The target was a bacterial DUF86 domain-containing protein.

Target sequence: MSETHNEARYCRRHIQDMIDYCQKVLSNTEGLDHEAFSTDTLVYDATLRNLELIGEAAIHIPGDLRDAHPEIYWRRFIATRNRLVHGYWGIDDDVIWDVIRTDVPRLLPELRNLLNEVNKESG

Starting nanobody, numbered sequentially along the chain: QVKLEESGGGLVQAGGSLRLSCAASERTVIKYPMAWFRQAPGAEREFVAVIKGSDGRTYYADSVKGRFTISRDNAKVTVYLQMNNLKREDTAVYFCAVKKEIGALSRPEAYGYWGQGTQVTVSS

Folding the sequences together gives this model.
């Protein structure tokens, strides 16, 4: 296989992982209001883990590809992952809720578009 | 060194009222969530109520919603729990806590500073 074909497969894998984790965030929090999310320990922990995994997968997307797609808030999700891994004091559940309700729903269709582009270029 | 001291516990008849206080030694805690938890004998520590430092929003366990009110006096660095219409099931040691780590507001492990507790006993 060519180096370009292997690079496309690597990118597709991580983009698909981000899509899958976004879908889990949305499905696990469906129908919840802010209070229910903030006080349900199982949903809260699962959602934070998925947000961490979204950012982790984003780190593995090549920098050139990320730079070519500024409509995707790569740095926002990578920064969220870094905050979750380090366990910062004062991370407000309002920030996490905003990521769930605004940033993740926006991210998902952009990832699907990106995956389609990567698939077309590699065949 | 954050110190939390609960007071106001005691013996009260079912249907009665009681007000708990939690005084903090450091003003810096008012920017973080502060919560009440309770623990009955042989049970795990249970979330009761929380007041958020950012905007003062309050959340309650379903079992106390409508009967208990959490509030805060920032000048005194003190959090209160007004408990009305008390039931035998409310009998427990009540603890004040300050959230230290990422976690659900109801998760005891997310709280890094704890008071020593104050006993509330509701008689039939």
């Amino acid at each position: 296989m060519s180096e370009t074909h292997n690079e496309a497969r690597y990118c597709r894998r991580h983009i698909q992982d981000m899509i899958d984790y976004c879908q889990k965030v949305l499905s696990n929090t469906e129908g919840l209001d802010h209070e229910a999310f903030s006080t349900d320990t199982l949903v809260y922990d699962a959602t934070l883990r998925n947000l961490e995994l979204i950012g982790e997968a984003a780190i593995h997307i090549p920098g050139d590809l990320r730079d070519a797609h500024p409509e995707i808030y790569w740095r926002r999700f990578i920064a969220t992952r870094n905050r979750l891994v380090h366990g910062y004091w004062g991370i407000d559940d309002d920030v996490i809720w905003d990521v769930i309700r605004t940033d993740v729903p926006r991210l998902l269709p952009e990832l699907r578009n990106l995956l389609n582009e990567v698939n077309k270029e590699s065949g | 060194q954050v110190k939390l001291e609960e007071s106001g516990g005691g013996l009260v008849q079912a249907g009665g009222s009681l007000r708990l206080s939690c005084a903090a030694s450091e003003r810096t805690v008012i920017k973080y969530p502060m919560a009440w938890f309770r623990q009955a004998p042989g049970a795990e520590r249970e979330f009761v109520a929380v007041i958020k430092g950012s905007d003062g929003r309050t959340y309650y366990a379903d079992s106390v919603k409508g009967r208990f009110t959490i509030s805060r006096d920032n000048a005194k660095v003190t959090v209160y729990l007004q408990m009305n219409n008390l039931k035998r099931e409310d009998t427990a040691v009540y603890f004040c806590a300050v959230k230290k780590e990422i976690g659900a507001l109801s998760r005891p492990e997310a709280y890094g500073y704890w008071g020593q507790g104050t006993q509330v006993t509701v008689s039939s």

Every structure and binding outcome described here came from computation, with nothing measured in the laboratory.

The first candidate, R107→N, was expected to improve binding. In the binder's CDR3, R107 had rested against the target's T41 and formed a salt bridge with its D45. Asparagine kept the T41 contact and gave up the salt bridge. A charge pair at a protein surface does not always repay the cost of displacing water and immobilizing a long side chain, which may be why a compact, neutral residue did better. This candidate became the current lead.

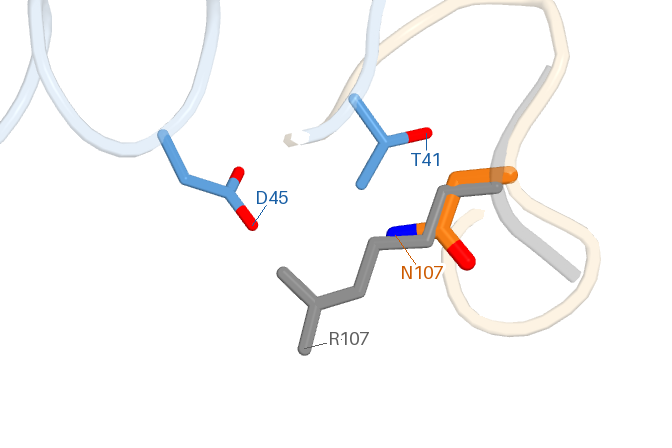
R107→N beside the target's T41 and D45, with the old side chain in gray, the new one in orange and target residues in blue. Only one of the repeated predictions is pictured each time, with dashes for its possible hydrogen bonds; a bond that most other predictions lack is treated as absent in the text.

Predicted affinity for the L105→R variant fell sharply. The binder's L105, also in CDR3, had lain against the target's S38, and their backbones shared a hydrogen bond. With arginine, the binder could no longer be placed reliably on the target, so there were no new contacts to interpret. Arginine can make the same backbone bond in principle, so the trouble probably lay in fitting a longer, charged side chain into the leucine's space.

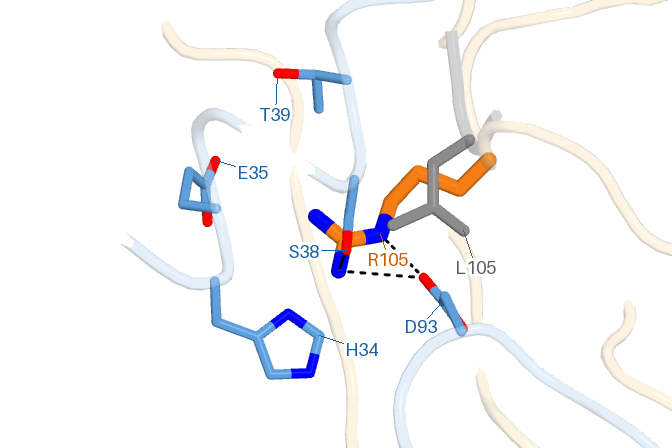
L105→R with the target's H34, E35, S38, T39 and D93.

The complex with the binder bearing S54→H/R57→K/S106→N was likely looser than with the current lead. In CDR2, S54 had only grazed the target's D94, and histidine brushed D92 and D94. The binder's R57 had formed a salt bridge with D94, whereas lysine merely skimmed the target's H34 despite carrying the same charge. In CDR3, N106 preserved the serine's contact and hydrogen bond with the backbone of the target's T39, and added a hydrogen bond to T41. The binder also shifted on the target. The lost salt bridge was a plausible cause, but the effects of the swaps could not be separated.

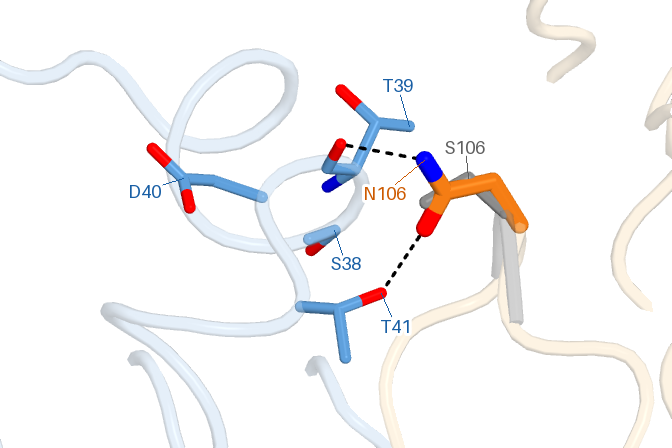
S106→N with the target's S38, T39, D40 and T41.

S54→T was expected to leave binding about as it was. The binder's serine had made only a glancing contact with the target's D94, and threonine made no lasting contact at all. This CDR2 position seemed to lie at the rim of the interface, where an extra methyl group mattered little. The current lead kept its serine.

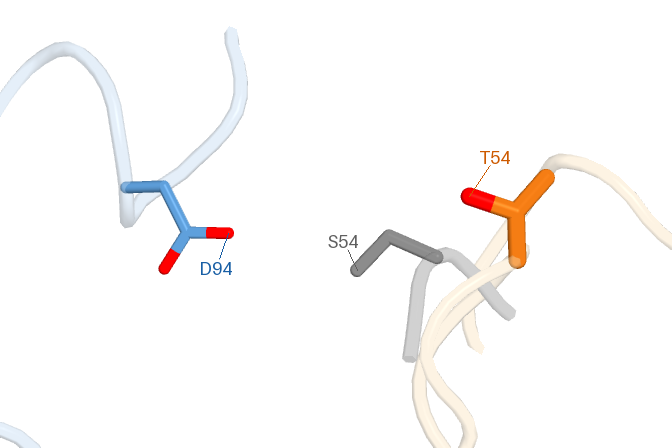
S54→T near the target's D94.

For the N107→E variant, predicted affinity went down. The binder's N107 had sat against the target's T41, while glutamate formed a salt bridge with the target's R83, with the binder in a different orientation. A negative charge may have been unwelcome in the original arrangement, close to the D45 that arginine had once paired with. The new salt bridge thus belonged to another, less favored way of binding.

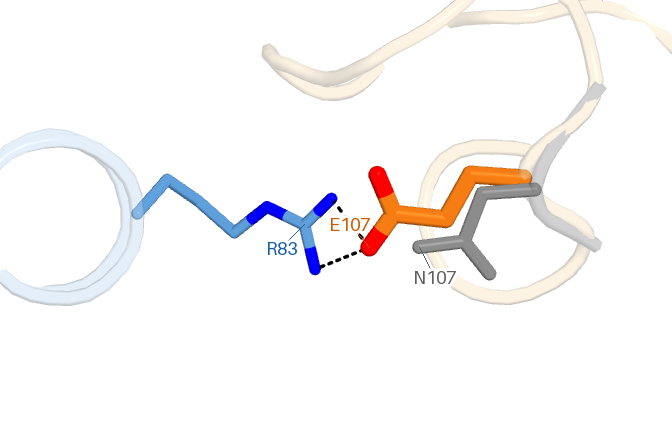
N107→E and the target's R83, with the previous binder superimposed on the new orientation.

With N107→H, the binder likely formed a looser complex than the current lead did. Histidine touched the target's T41 just as asparagine had, so the contacts did not explain the decline. Asparagine had now fared better than arginine, glutamate and histidine, which suggested that this CDR3 position suited a small, uncharged polar side chain.

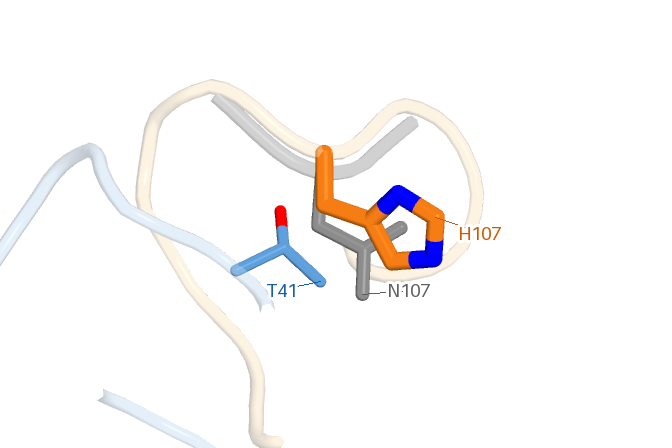
N107→H beside the target's T41.

G103→A was expected to weaken binding. The binder's G103, in CDR3, had lightly touched the target's Y44, and alanine brushed both Y44 and D45. Further along the loop, the binder's L105 lost its side-chain fit against the target's S38. Glycine takes up minimal room and allows backbone angles that other residues resist, so even a methyl group may have nudged the loop out of place.

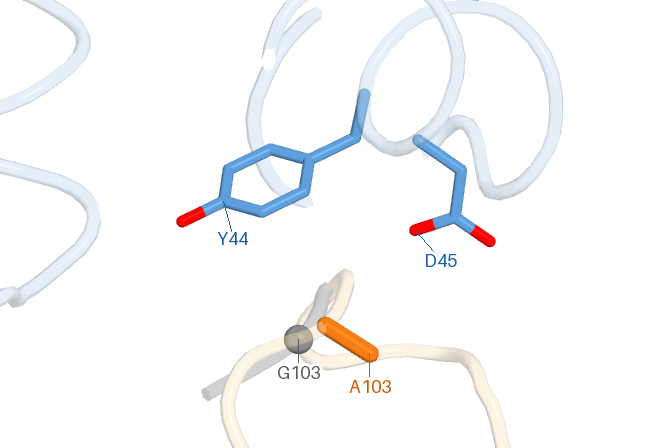
G103→A with the target's Y44 and D45.

Predicted affinity dropped steeply for G103→L. Where the binder's glycine had just reached the target's Y44, leucine left no dependable model of the complex. The larger side chain did more harm than alanine, consistent with a tight spot against the target's helix or a CDR3 turn that needed glycine. The current lead retained G103.

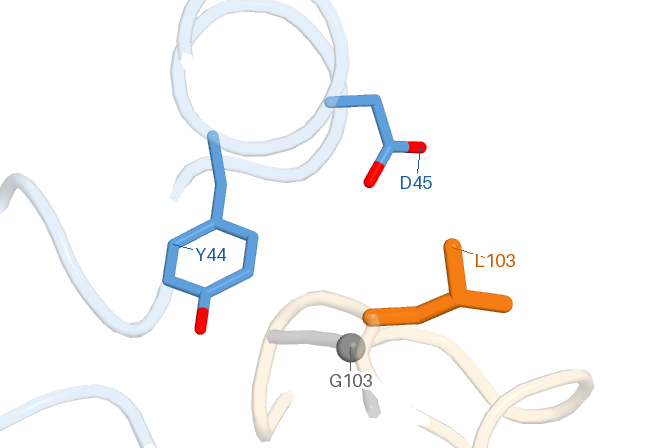
G103→L with the target's Y44 and D45.

The complex formed with the R57→F binder was likely far looser than with the current lead. The swap removed the CDR2 salt bridge to the target's D94, and no trustworthy binding arrangement emerged. Phenylalanine offers neither a charge nor a hydrogen-bond donor to an aspartate. Together with the earlier lysine-containing candidate, this hinted that arginine's reach and broad, charged tip both mattered here.

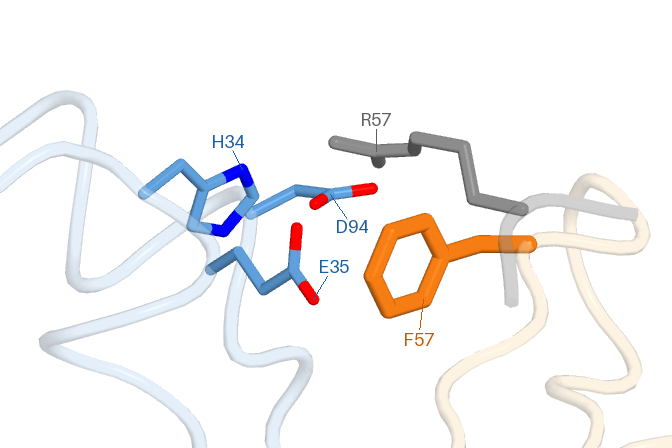
R57→F with the target's H34, E35 and D94.

S54→A was expected to make little difference to binding. Alanine lost the serine's faint contact with the target's D94. Elsewhere, the binder's L105 gained a contact with the target's D93, and its S106 gained a hydrogen bond to the target's T41, but these brought no clear benefit. As with threonine, the result suggested that S54 contributed little, and the swap was not carried forward.

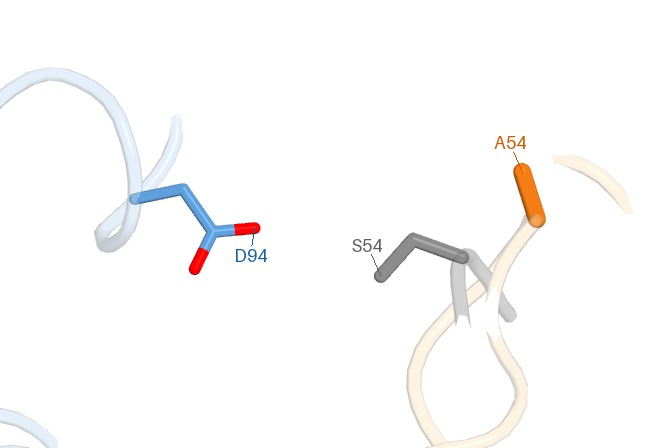
S54→A near the target's D94.

Predicted affinity for the Y32→L variant stayed about the same. In CDR1, Y32 had leaned on W89 in a target loop, whereas leucine made no persistent contact. Meanwhile the binder's R57 picked up a hydrogen bond to the target's H34. Either that bond offset the loss, or the aromatic contact was worth little, since the binder's K100 and Y113 also lay against W89. Tyrosine remained in the current lead.

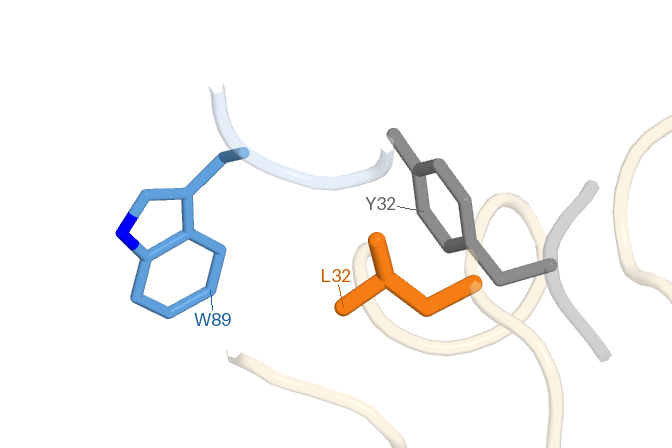
Y32→L beside the target's W89.

The binder bearing S54→R/K100→L/A104→G likely formed a much looser complex than the current lead. Before the swaps, S54 in CDR2 had grazed the target's D94, while in CDR3, K100 had lain against the target's W89 and A104 against its T41 and Y44. Afterward, the binder had no well-defined placement. Glycine removed a contacting methyl group and probably loosened the loop, leucine replaced a long charged chain with a branched one, and arginine added bulk at the rim. Any of these could have been responsible.

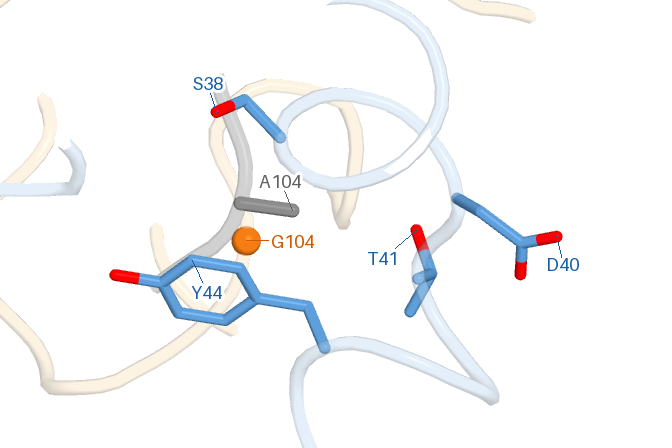
A104→G with the target's S38, D40, T41 and Y44.

Y59→S was expected to reduce affinity. The ring of the binder's Y59, in CDR2, had spanned E35 and T39 on a target helix, but serine reached only E35. The binder's K52 also lost its salt bridge to the target's D93, although R57 gained a hydrogen bond to the target's H34. The large ring probably both covered the helix and helped hold CDR2 in position.

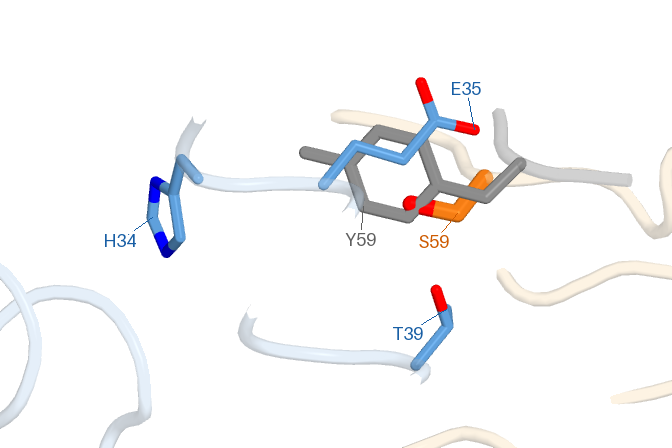
Y59→S with the target's H34, E35 and T39.

Predicted affinity for Y32→R/Y59→G/G103→D went down by a wide margin. The swaps replaced the binder's CDR1 contact with the target's W89, its CDR2 contact with E35 and T39, and its light CDR3 contact with Y44. No reliable complex was obtained. Shrinking Y59 and enlarging G103 had each been unfavorable alone, and aspartate would also have brought a negative charge near the target's D45. The share belonging to each swap remained unknown.

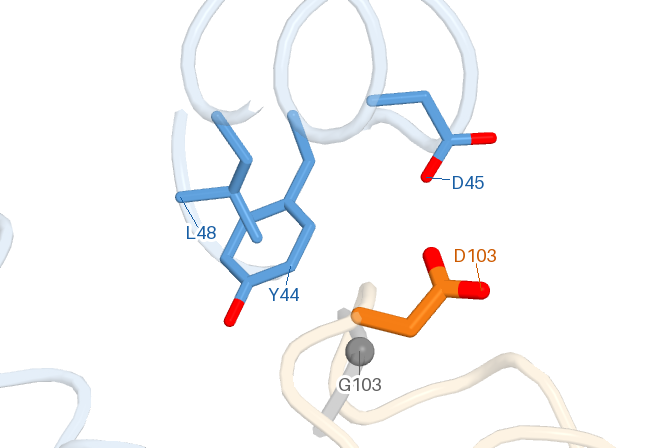
G103→D with the target's Y44, D45 and L48.

The complex with the binder carrying K31→S/E101→Y/I102→E was likely tighter than with the current lead. Position 31 in CDR1 made no lasting contact before or after. In CDR3, E101 had likewise made none, and tyrosine just brushed the target's G90. The binder's I102 had nestled against the target's L84 and I91. Glutamate kept those contacts, added G90 and formed a hydrogen bond to the backbone of I91.

The binder's K100 also gained a contact with the target's Y88 and a backbone-to-backbone hydrogen bond with G90, while R57 gained its hydrogen bond to the target's H34. A carboxylate can accept a hydrogen bond from an exposed backbone NH, which isoleucine's side chain cannot, and this may have drawn CDR3 closer to the target loop. No swap was tested alone, so the credit belonged to the set, which became the current lead.

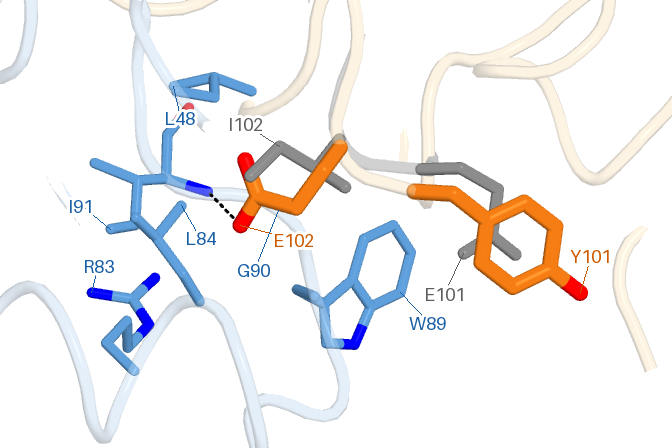
I102→E and E101→Y with the target's L48, R83, L84, W89, G90 and I91.

R57→Y was expected to weaken binding greatly. In the current lead, the binder's R57 joined the target's H34 through a hydrogen bond and its D94 through a salt bridge. Tyrosine held neither and found no other stable partner. Its hydroxyl did not make up for the missing charged group, which echoed the phenylalanine result and again pointed to arginine as a CDR2 anchor.

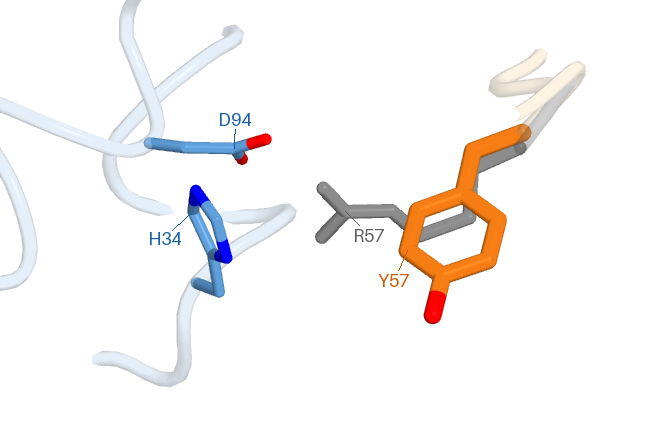
R57→Y with the target's H34 and D94.

Predicted affinity for the E102→D variant went up. The binder's glutamate had touched the target's L84, G90 and I91 and bonded to the I91 backbone. Aspartate kept that hydrogen bond and the G90 contact, and lay against the target's L48 in place of L84 and I91. Being one carbon shorter, it may have made the same bond with a better fit and less flexibility to give up. This swap was carried forward.

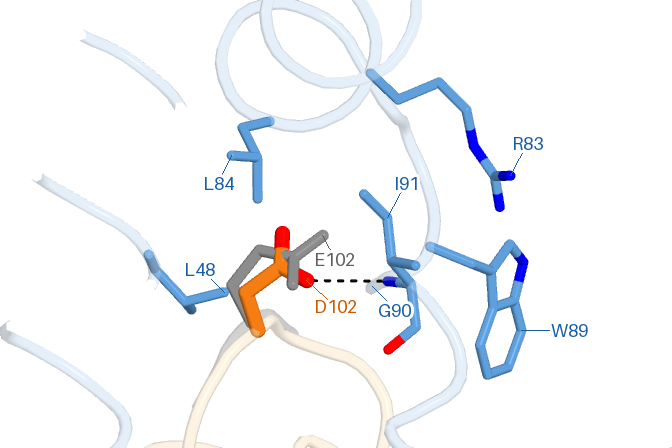
E102→D with the target's L48, R83, L84, W89, G90 and I91.

That candidate was the best overall. It differed from the starting nanobody by K31→S/E101→Y/I102→D/R107→N, had a confidently modelled interface and was predicted to bind far better.

Final sequence: QVKLEESGGGLVQAGGSLRLSCAASERTVISYPMAWFRQAPGAEREFVAVIKGSDGRTYYADSVKGRFTISRDNAKVTVYLQMNNLKREDTAVYFCAVKKYDGALSNPEAYGYWGQGTQVTVSS

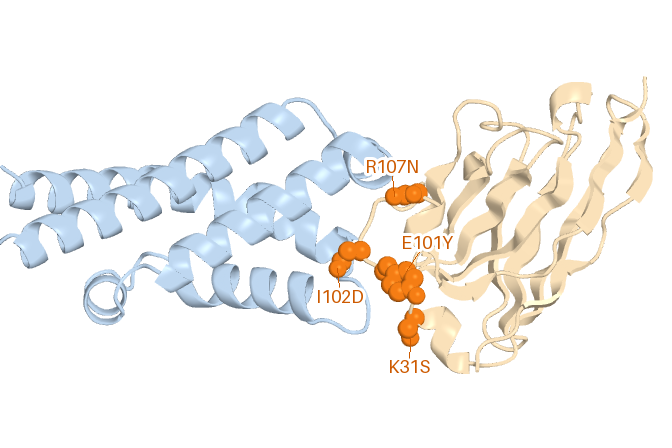
The whole final complex, with the target in pale blue, the binder in pale orange and side chains that differ from the start as orange spheres.

Overall, the predictions favored a binder whose CDR2 met the target's acidic residues with positive charge. R57, bridging the target's H34 and D94, was the best-supported anchor. K52 paired with the target's D93 and D94 and framework K65 with E35, though neither lysine was varied. The large ring of the binder's Y59 suited the helix at E35 and T39.

In CDR3, the predictions favored a short acidic residue at 102 to bond with the backbone of the target's I91, glycine at 103, leucine at 105 against the target's S38, and a small neutral amide at 107 beside T41. The binder's K100, A104 and S106 also carried contacts, but were changed only in combination. Position 54 tolerated small substitutes and position 32 tolerated leucine, without predicted gain. The changes to avoid were an aromatic residue at 57, a side chain at 103, arginine at 105, a small residue at 59, and a charged or bulkier residue at 107.